Tuning a minibinder against FliW

The starting design is a 64-residue minibinder with three helices, modelled against the flagellar assembly factor FliW from Pseudomonadota.

Target sequence: METENVAENETPESVVVETRFGDIEFSWDKGIYMPVGLLGFPEHHVFGLANIPNTSLDQFKLYQSLTDASLSFIVAPYNMESGVYADKDLMTAQKSLAIESADMAILMVVTIRSAPGGQGITMSTNLRAPILIDTARQVAWQHILPNENYSVQHDL

Starting binder sequence: MSKLEREIAEDNYRQLYGDPFREFTPEERKEVLELLEAYSKKGGIAGKVTAEVQRKLSSVLQNP

Co-folded model of the target and the binder:
């Protein structure tokens, strides 16, 4: 079905990336393009979304740079039933990015850091700047929500 | 870059043990996976992915 969009026959259908969690094969036709990258990483434009290998976890995914194997993020798809985001804030973001409501998926970026004092690890998520995906166009942005009540570091 | 944007950029840099480019030791990989699994059993805002979210992600999720 999508063979008509291939400009050159030498272009591989997929790439194997040696991620921090093991080798993952990413099909280019499911790639996600970020026109402005992530904040702090403006040169990283092509990402893949995958299940984390060797787990049955559904709640967390790997958001992997397809151009830099060392760069990956743990993300959690947002479930609208949780009610964490006000509907009006999501609608405003959706319209500002020109994403059709039916096509918008939301990833919360998860941060894992060493606990203060160096013992153990803690987990948080950036509710203020989720990754918003137009799944029909396969394009995404890390979008800063104007409502300052959303924490950059929401403990999990 | 605004102050907020810089804060978010710094948070993106602190993704995994304070350096998103840091190569994991086998012990660090295991620790992260155990933390994620423990959170999943406990529940929270990263709860079960709904059928609608699964449908939306199907175009971009590798090996669903």
């Amino acid at each position: 079905m999508e063979t008509e969009n291939v400009a050159e026959n030498e272009t591989p259908e997929s790439v194997v990336v040696e991620t921090r969690f093991g080798d993952i094969e990413f099909s280019w036709d499911k790639g996600i393009y970020m026109p402005v990258g992530l904040l702090g990483f403006p040169e990283h434009h092509v990402f893949g979304l995958a299940n984390i290998p060797n787990t049955s976890l559904d709640q967390f995914k790997l958001y992997q740079s397809l151009t830099d194997a060392s760069l990956s993020f743990i993300v959690a798809p947002y479930n609208m039933e949780s009610g964490v985001y006000a509907d009006k804030d999501l609608m405003t973001a959706q319209k500002s990015l020109a994403i059709e409501s039916a096509d918008m998926a939301i990833l919360m970026v998860v941060t894992i850091r060493s606990a203060p004092g160096g013992q153990g690890i803690t987990m948080s998520t950036n509710l203020r700047a989720p990754i918003l995906i137009d799944t029909a166009r396969q394009v995404a942005w890390q979008h800063i929500l104007p409502n300052e009540n959303y924490s950059v570091q929401h403990d999990l | 870059m605004s102050k907020l944007e810089r804060e978010i950029a710094e948070d993106n840099y602190r993704q995994l043990y304070g350096d998103p480019f840091r190569e994991f030791t086998p012990e660090e990989r295991k620790e992260v996976l155990e933390l994620l699994e423990a959170y999943s059993k406990k529940g929270g805002i990263a709860g079960k992915v709904t059928a609608e979210v699964q449908r939306k992600l199907s175009s971009v999720l590798q090996n669903p």

The binder's first helix lies along target L39, F41, F73 and I144. Its second covers target F21, F60, I112 and M123, while its short third helix and tail reach target L49, P77 and S27. All structures and outcomes here are computed, and no experiment supports any statement about binding. Each mutant is compared with the current lead, the best design so far, and mutations always refer to the binder.

With Q15Y and L61A, predicted affinity falls. In helix 1, tyrosine packs on target R20, F73 and I74 but gives up glutamine's hydrogen bonds to T111 and I112. In the tail, alanine loses leucine's packing on target L49, A50 and K61. Either loss could be responsible.

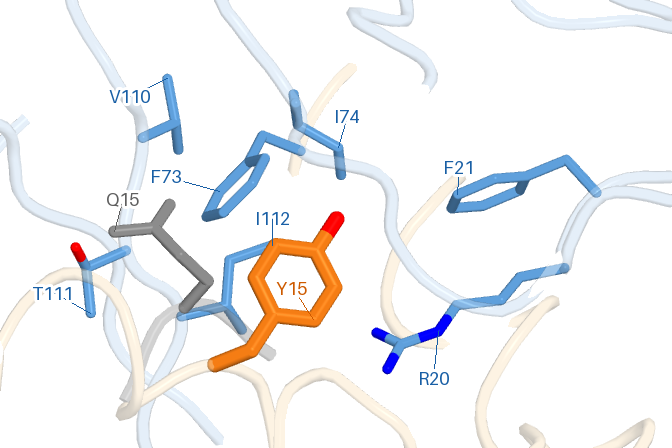
Q15Y near target F73, T111 and I112, with the old side chain gray, the new one orange and target residues blue. Throughout, dashed lines are the polar contacts of just the one model drawn; the text counts only contacts that most of the models share.

V32T and L33F, both in helix 2, are predicted to diminish binding. Phenylalanine adds target I52 to leucine's contact with F21, but threonine loses valine's hold on target F21 and I112. A hydroxyl group may suit this oily patch poorly.

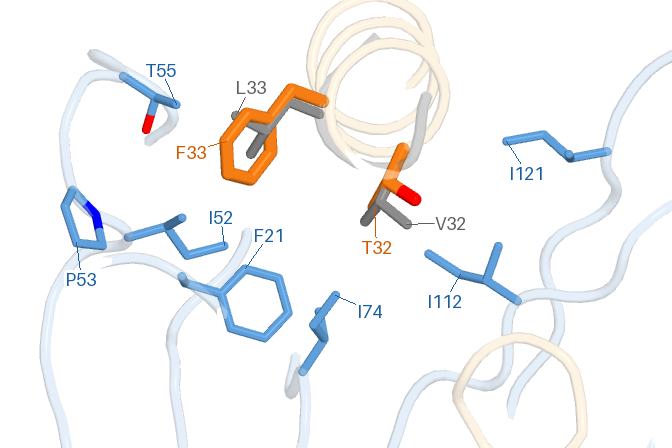
V32T and L33F among target F21, I52 and I112.

The mutant with L16M and L36I comes out behind in the prediction. Methionine in helix 1 keeps target I74 and I112 but drops R20, and isoleucine in helix 2 meets target F60 just as leucine does. These small differences offer no clear explanation.

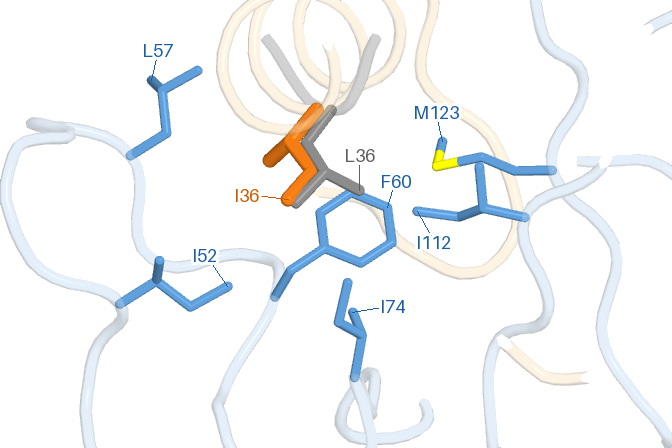
L36I beside target F60 and M123.

When E5I is paired with Q62F, the modelled interface deteriorates. Isoleucine in helix 1 only grazes target L39, which glutamate packs against. Phenylalanine in the tail gains a backbone hydrogen bond with target N51, but its ring cannot reproduce glutamine's bond to the S27 backbone.

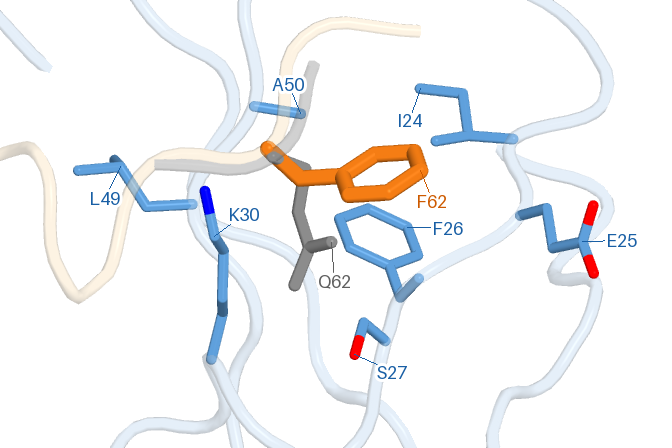
Q62F near target E25, F26 and S27.

D11N and G47A are predicted to boost binding. In helix 1, asparagine keeps its packing on target V152 while losing aspartate's salt bridge to R113 and hydrogen bond to T111. Alanine, in the loop after helix 2, adds a backbone hydrogen bond to target N79. It may steady a loop that glycine leaves flexible, though the contacts alone hardly explain the gain. This mutant becomes the current lead.

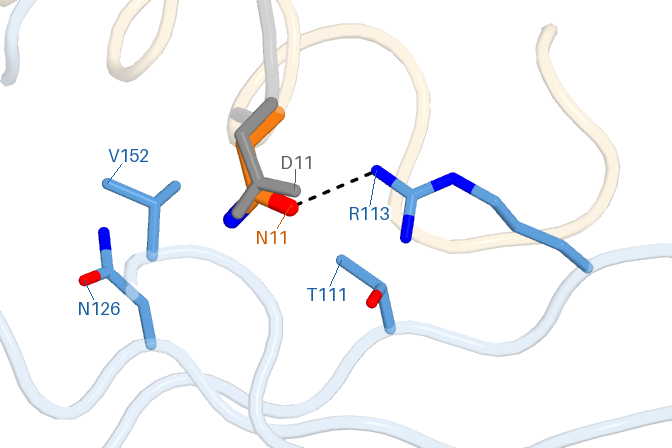
D11N with target T111, R113 and V152.

Predicted affinity decreases with Q15D and P20A. The shorter, charged aspartate loses glutamine's packing on target F73 and T111 and its bonds to the S72 and I112 backbones. Alanine, in the loop after helix 1, makes no lasting contact, whereas proline engages target R20 and F41. Both changes thin out one region.

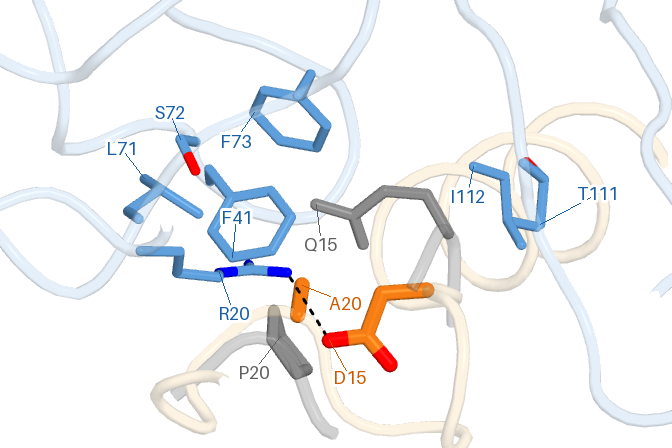
Q15D and P20A around target R20, F41 and F73.

R29Y together with K48L comes out behind in the prediction. Tyrosine in helix 2 trades arginine's bond to the target R20 backbone for bonds to F21 and P53. Leucine in the following loop keeps the backbone bond to target N79 but leaves D58, an acidic neighbour that plausibly prefers lysine.

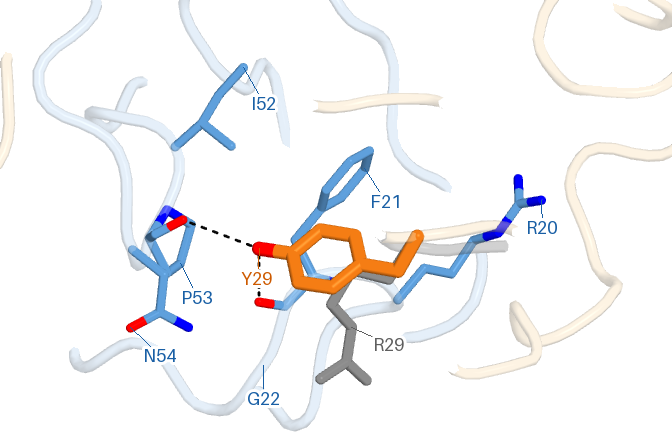
R29Y beside target R20, F21 and P53.

For Y13R and Q15S, both in helix 1, predicted affinity falls. Arginine packs on target F41 as tyrosine does, though without an aromatic ring. Serine keeps target F73 and hydrogen-bonds to T111, but loses glutamine's bonds to the S72 and I112 backbones. The binder's next loop also lets go of target F41.

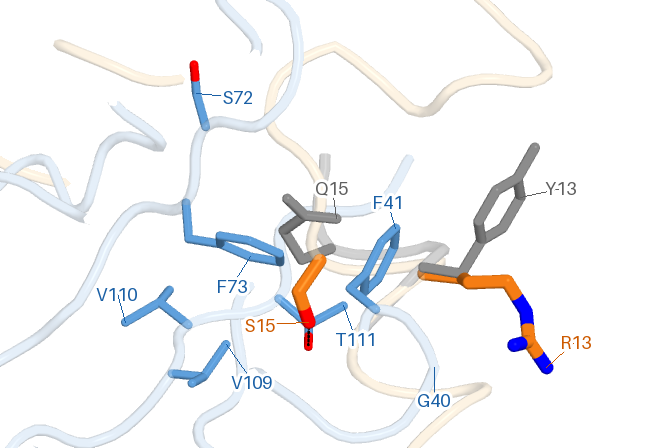
Y13R and Q15S near target F41, F73 and T111.

The modelled interface deteriorates with E7A and R22L. Alanine in helix 1 loses glutamate's packing on target V152. Loop residue 22, which as arginine only brushes target R20, now packs on I112 and I121, while binder P20 and F21 lose contacts. The loop seems to shift, so the new packing has a price.

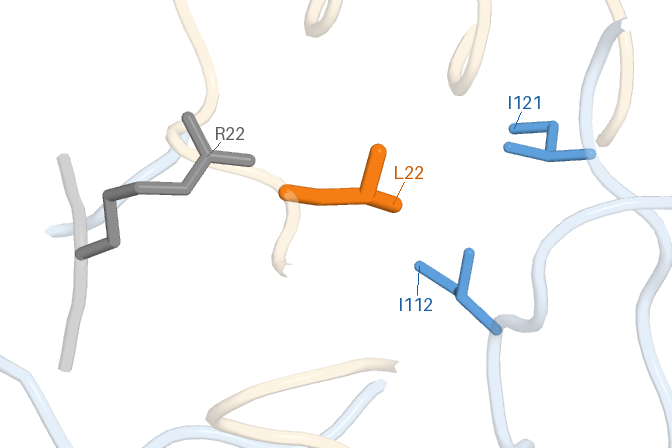
R22L with target I112 and I121, the old binder overlaid on the new pose.

With Q15S and G18D, predicted affinity rises. Serine again packs on target F73 and bonds to T111. At the end of helix 1, aspartate lightly touches target I112 and R113, where glycine has no stable contact, and may benefit from the nearby positive charge. Binder P20 and F21 now rest on target I112 and I121. Since Q15S has opposite outcomes beside Y13R and G18D, its partner evidently matters. This mutant is the new current lead.

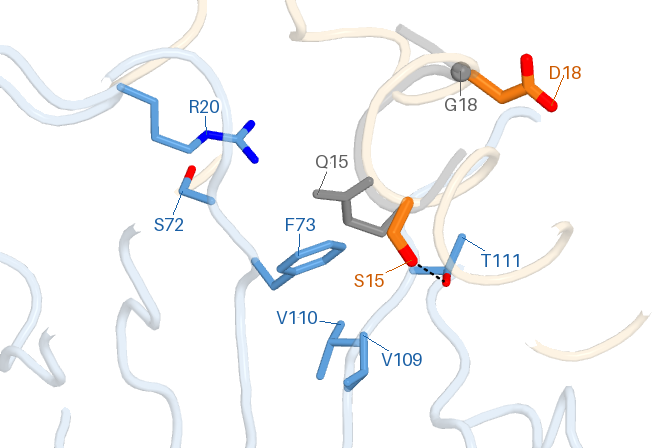
Q15S and G18D with target R20, F73 and T111.

E37F and Q62I are predicted to diminish binding sharply. Phenylalanine in helix 2 packs on target L57, which glutamate hardly reaches. Isoleucine keeps the tail's packing and gains a backbone bond with target N51, yet loses the bond to S27. Both hydrophobic replacements of Q62 lose that bond, suggesting that the amide is useful.

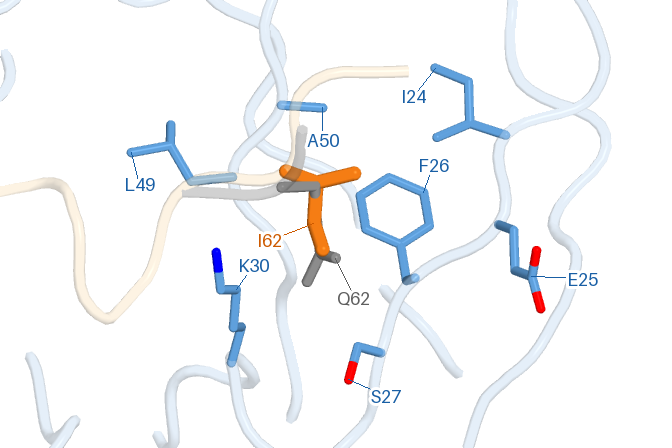
Q62I near target F26, S27 and K30.

Y17D with K48T comes out far behind in the prediction. Tyrosine in helix 1 makes only slight contact with target F41, and aspartate makes none, while threonine loses lysine's backbone bond to target N79. Binder P20 and F21 also leave target I121. Perhaps a third consecutive aspartate, beside binder D18 and D19, unsettles their loop.

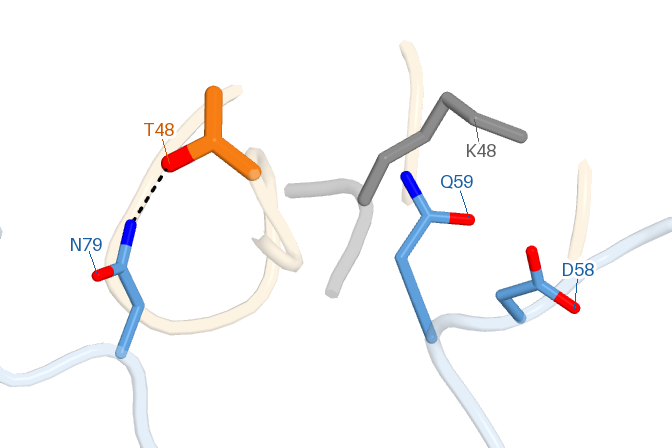
K48T beside target D58, Q59 and N79.

Predicted affinity decreases for A9V and F21M. Valine in helix 1 adds target G40 to alanine's contact with L39. Methionine sits on target S70 and L71, abandoning the I112 and I121 patch that phenylalanine covers. The aromatic ring may help hold the loop there.

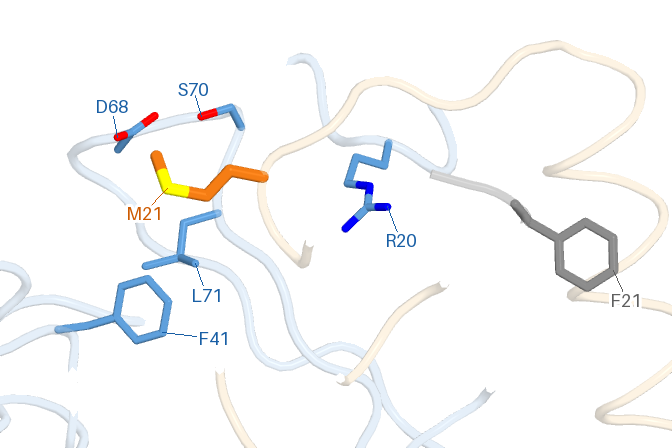
F21M near target S70 and L71, the old binder overlaid on the new pose.

Under Y39L and V60R, the modelled interface deteriorates greatly. Leucine in helix 2 retains tyrosine's packing on target F60, M123 and L156, but not its hydrogen bond to the M123 backbone. Arginine in the tail forms a salt bridge with target D103 and a hydrogen bond to T135, leaving valine's site on I32 and Q138. The new polar contacts apparently cannot cover the losses.

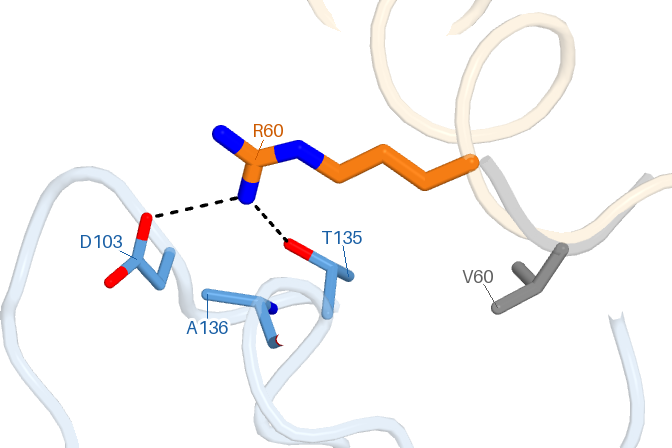
V60R with target D103, T135 and A136, the old binder overlaid on the new pose.

V60Y and L61D make predicted affinity fall steeply. Tyrosine also leaves target I32 and Q138, settling on A50 and N51. Aspartate forms a salt bridge with target K30 but surrenders leucine's packing on L49, A50, N51 and K61. The tail probably needs its compact hydrophobic anchors.

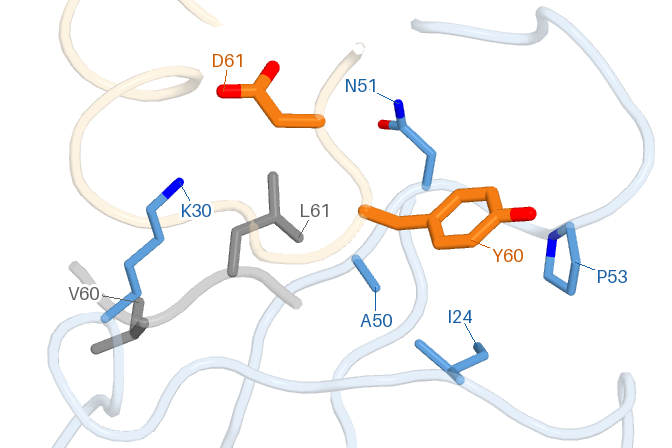
V60Y and L61D near target K30, A50 and N51, the old binder overlaid on the new pose.

The combination of V32A and L57Y is predicted to diminish binding substantially. Alanine still touches target F21, as valine does, but with less surface to offer. In helix 3, tyrosine keeps target L49 and P77 and exchanges A105 for K61. Its ring may be too bulky for the site that leucine fills.

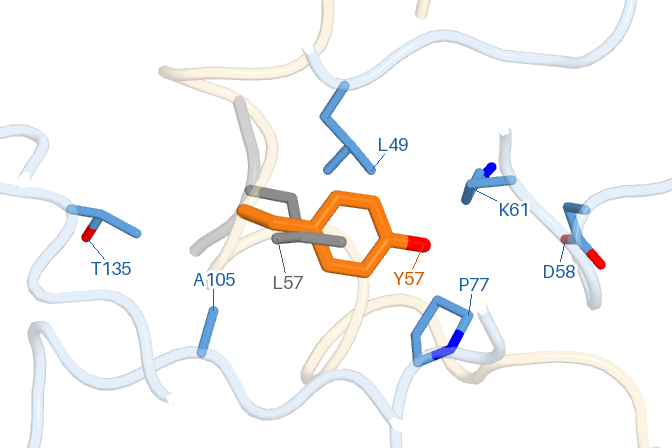
L57Y among target L49, K61, P77 and A105.

With A9K and I45E, predicted affinity decreases greatly. Lysine keeps alanine's contact with target L39 and adds G40. Isoleucine, in the loop after helix 2, nests among target V84, M108, L127, H154 and L156, whereas glutamate retains only H154, with a hydrogen bond. Putting a charge at this largely hydrophobic site is the likelier cause.

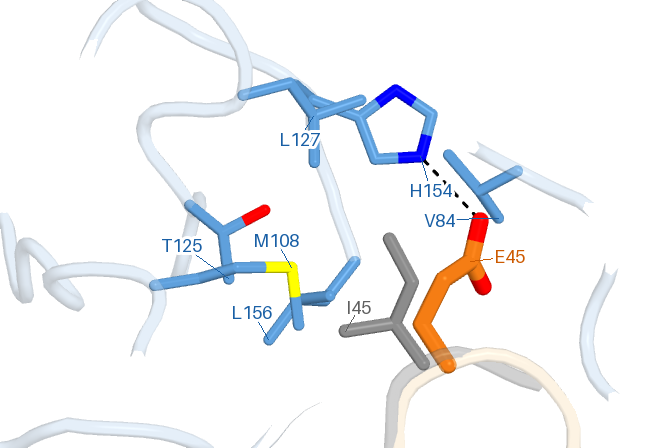
I45E among target V84, M108, L127, H154 and L156.

The best design overall carries D11N and G47A, followed by Q15S and G18D. Its interface is modelled with confidence, and its predicted binding is far better than that of the start.

Final binder sequence: MSKLEREIAENNYRSLYDDPFREFTPEERKEVLELLEAYSKKGGIAAKVTAEVQRKLSSVLQNP

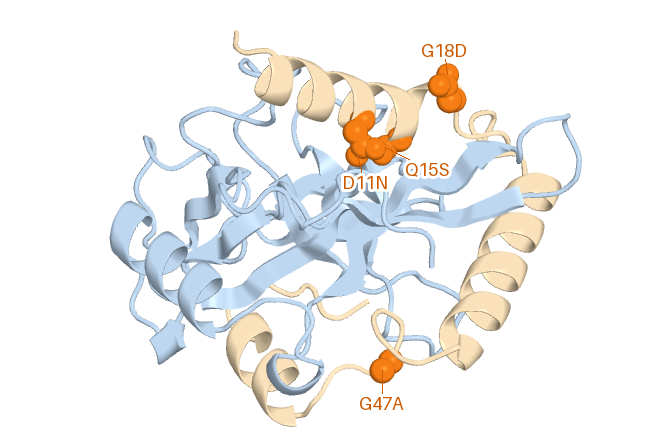
The final complex, with the target pale blue, the binder pale orange and the changed side chains as orange spheres.

Because the mutations come in pairs, lessons about single positions remain inferences. The predictions favor well-fitted hydrophobic side chains at the anchors: binder I45 by target M108 and L127, L57 by target L49 and P77, V60 by target I32, and L61 by target A50. Binder P20, F21 and L35 cover target I112 and I121, while I8 holds helix 1 against target L39 and I144.

They also favor keeping side chains that pack and hydrogen-bond at once, notably binder Y39 at target M123 and Q62 at target S27. Near target T111 and R113, the preferred combination is neutral N11, small polar S15 and acidic D18, with alanine at binder position 47 by target N79. Avoid charges at binder positions 45, 60 and 61, larger side chains at 57 and 60, and purely hydrophobic ones at 62. In these models, a new salt bridge is a poor exchange for established packing.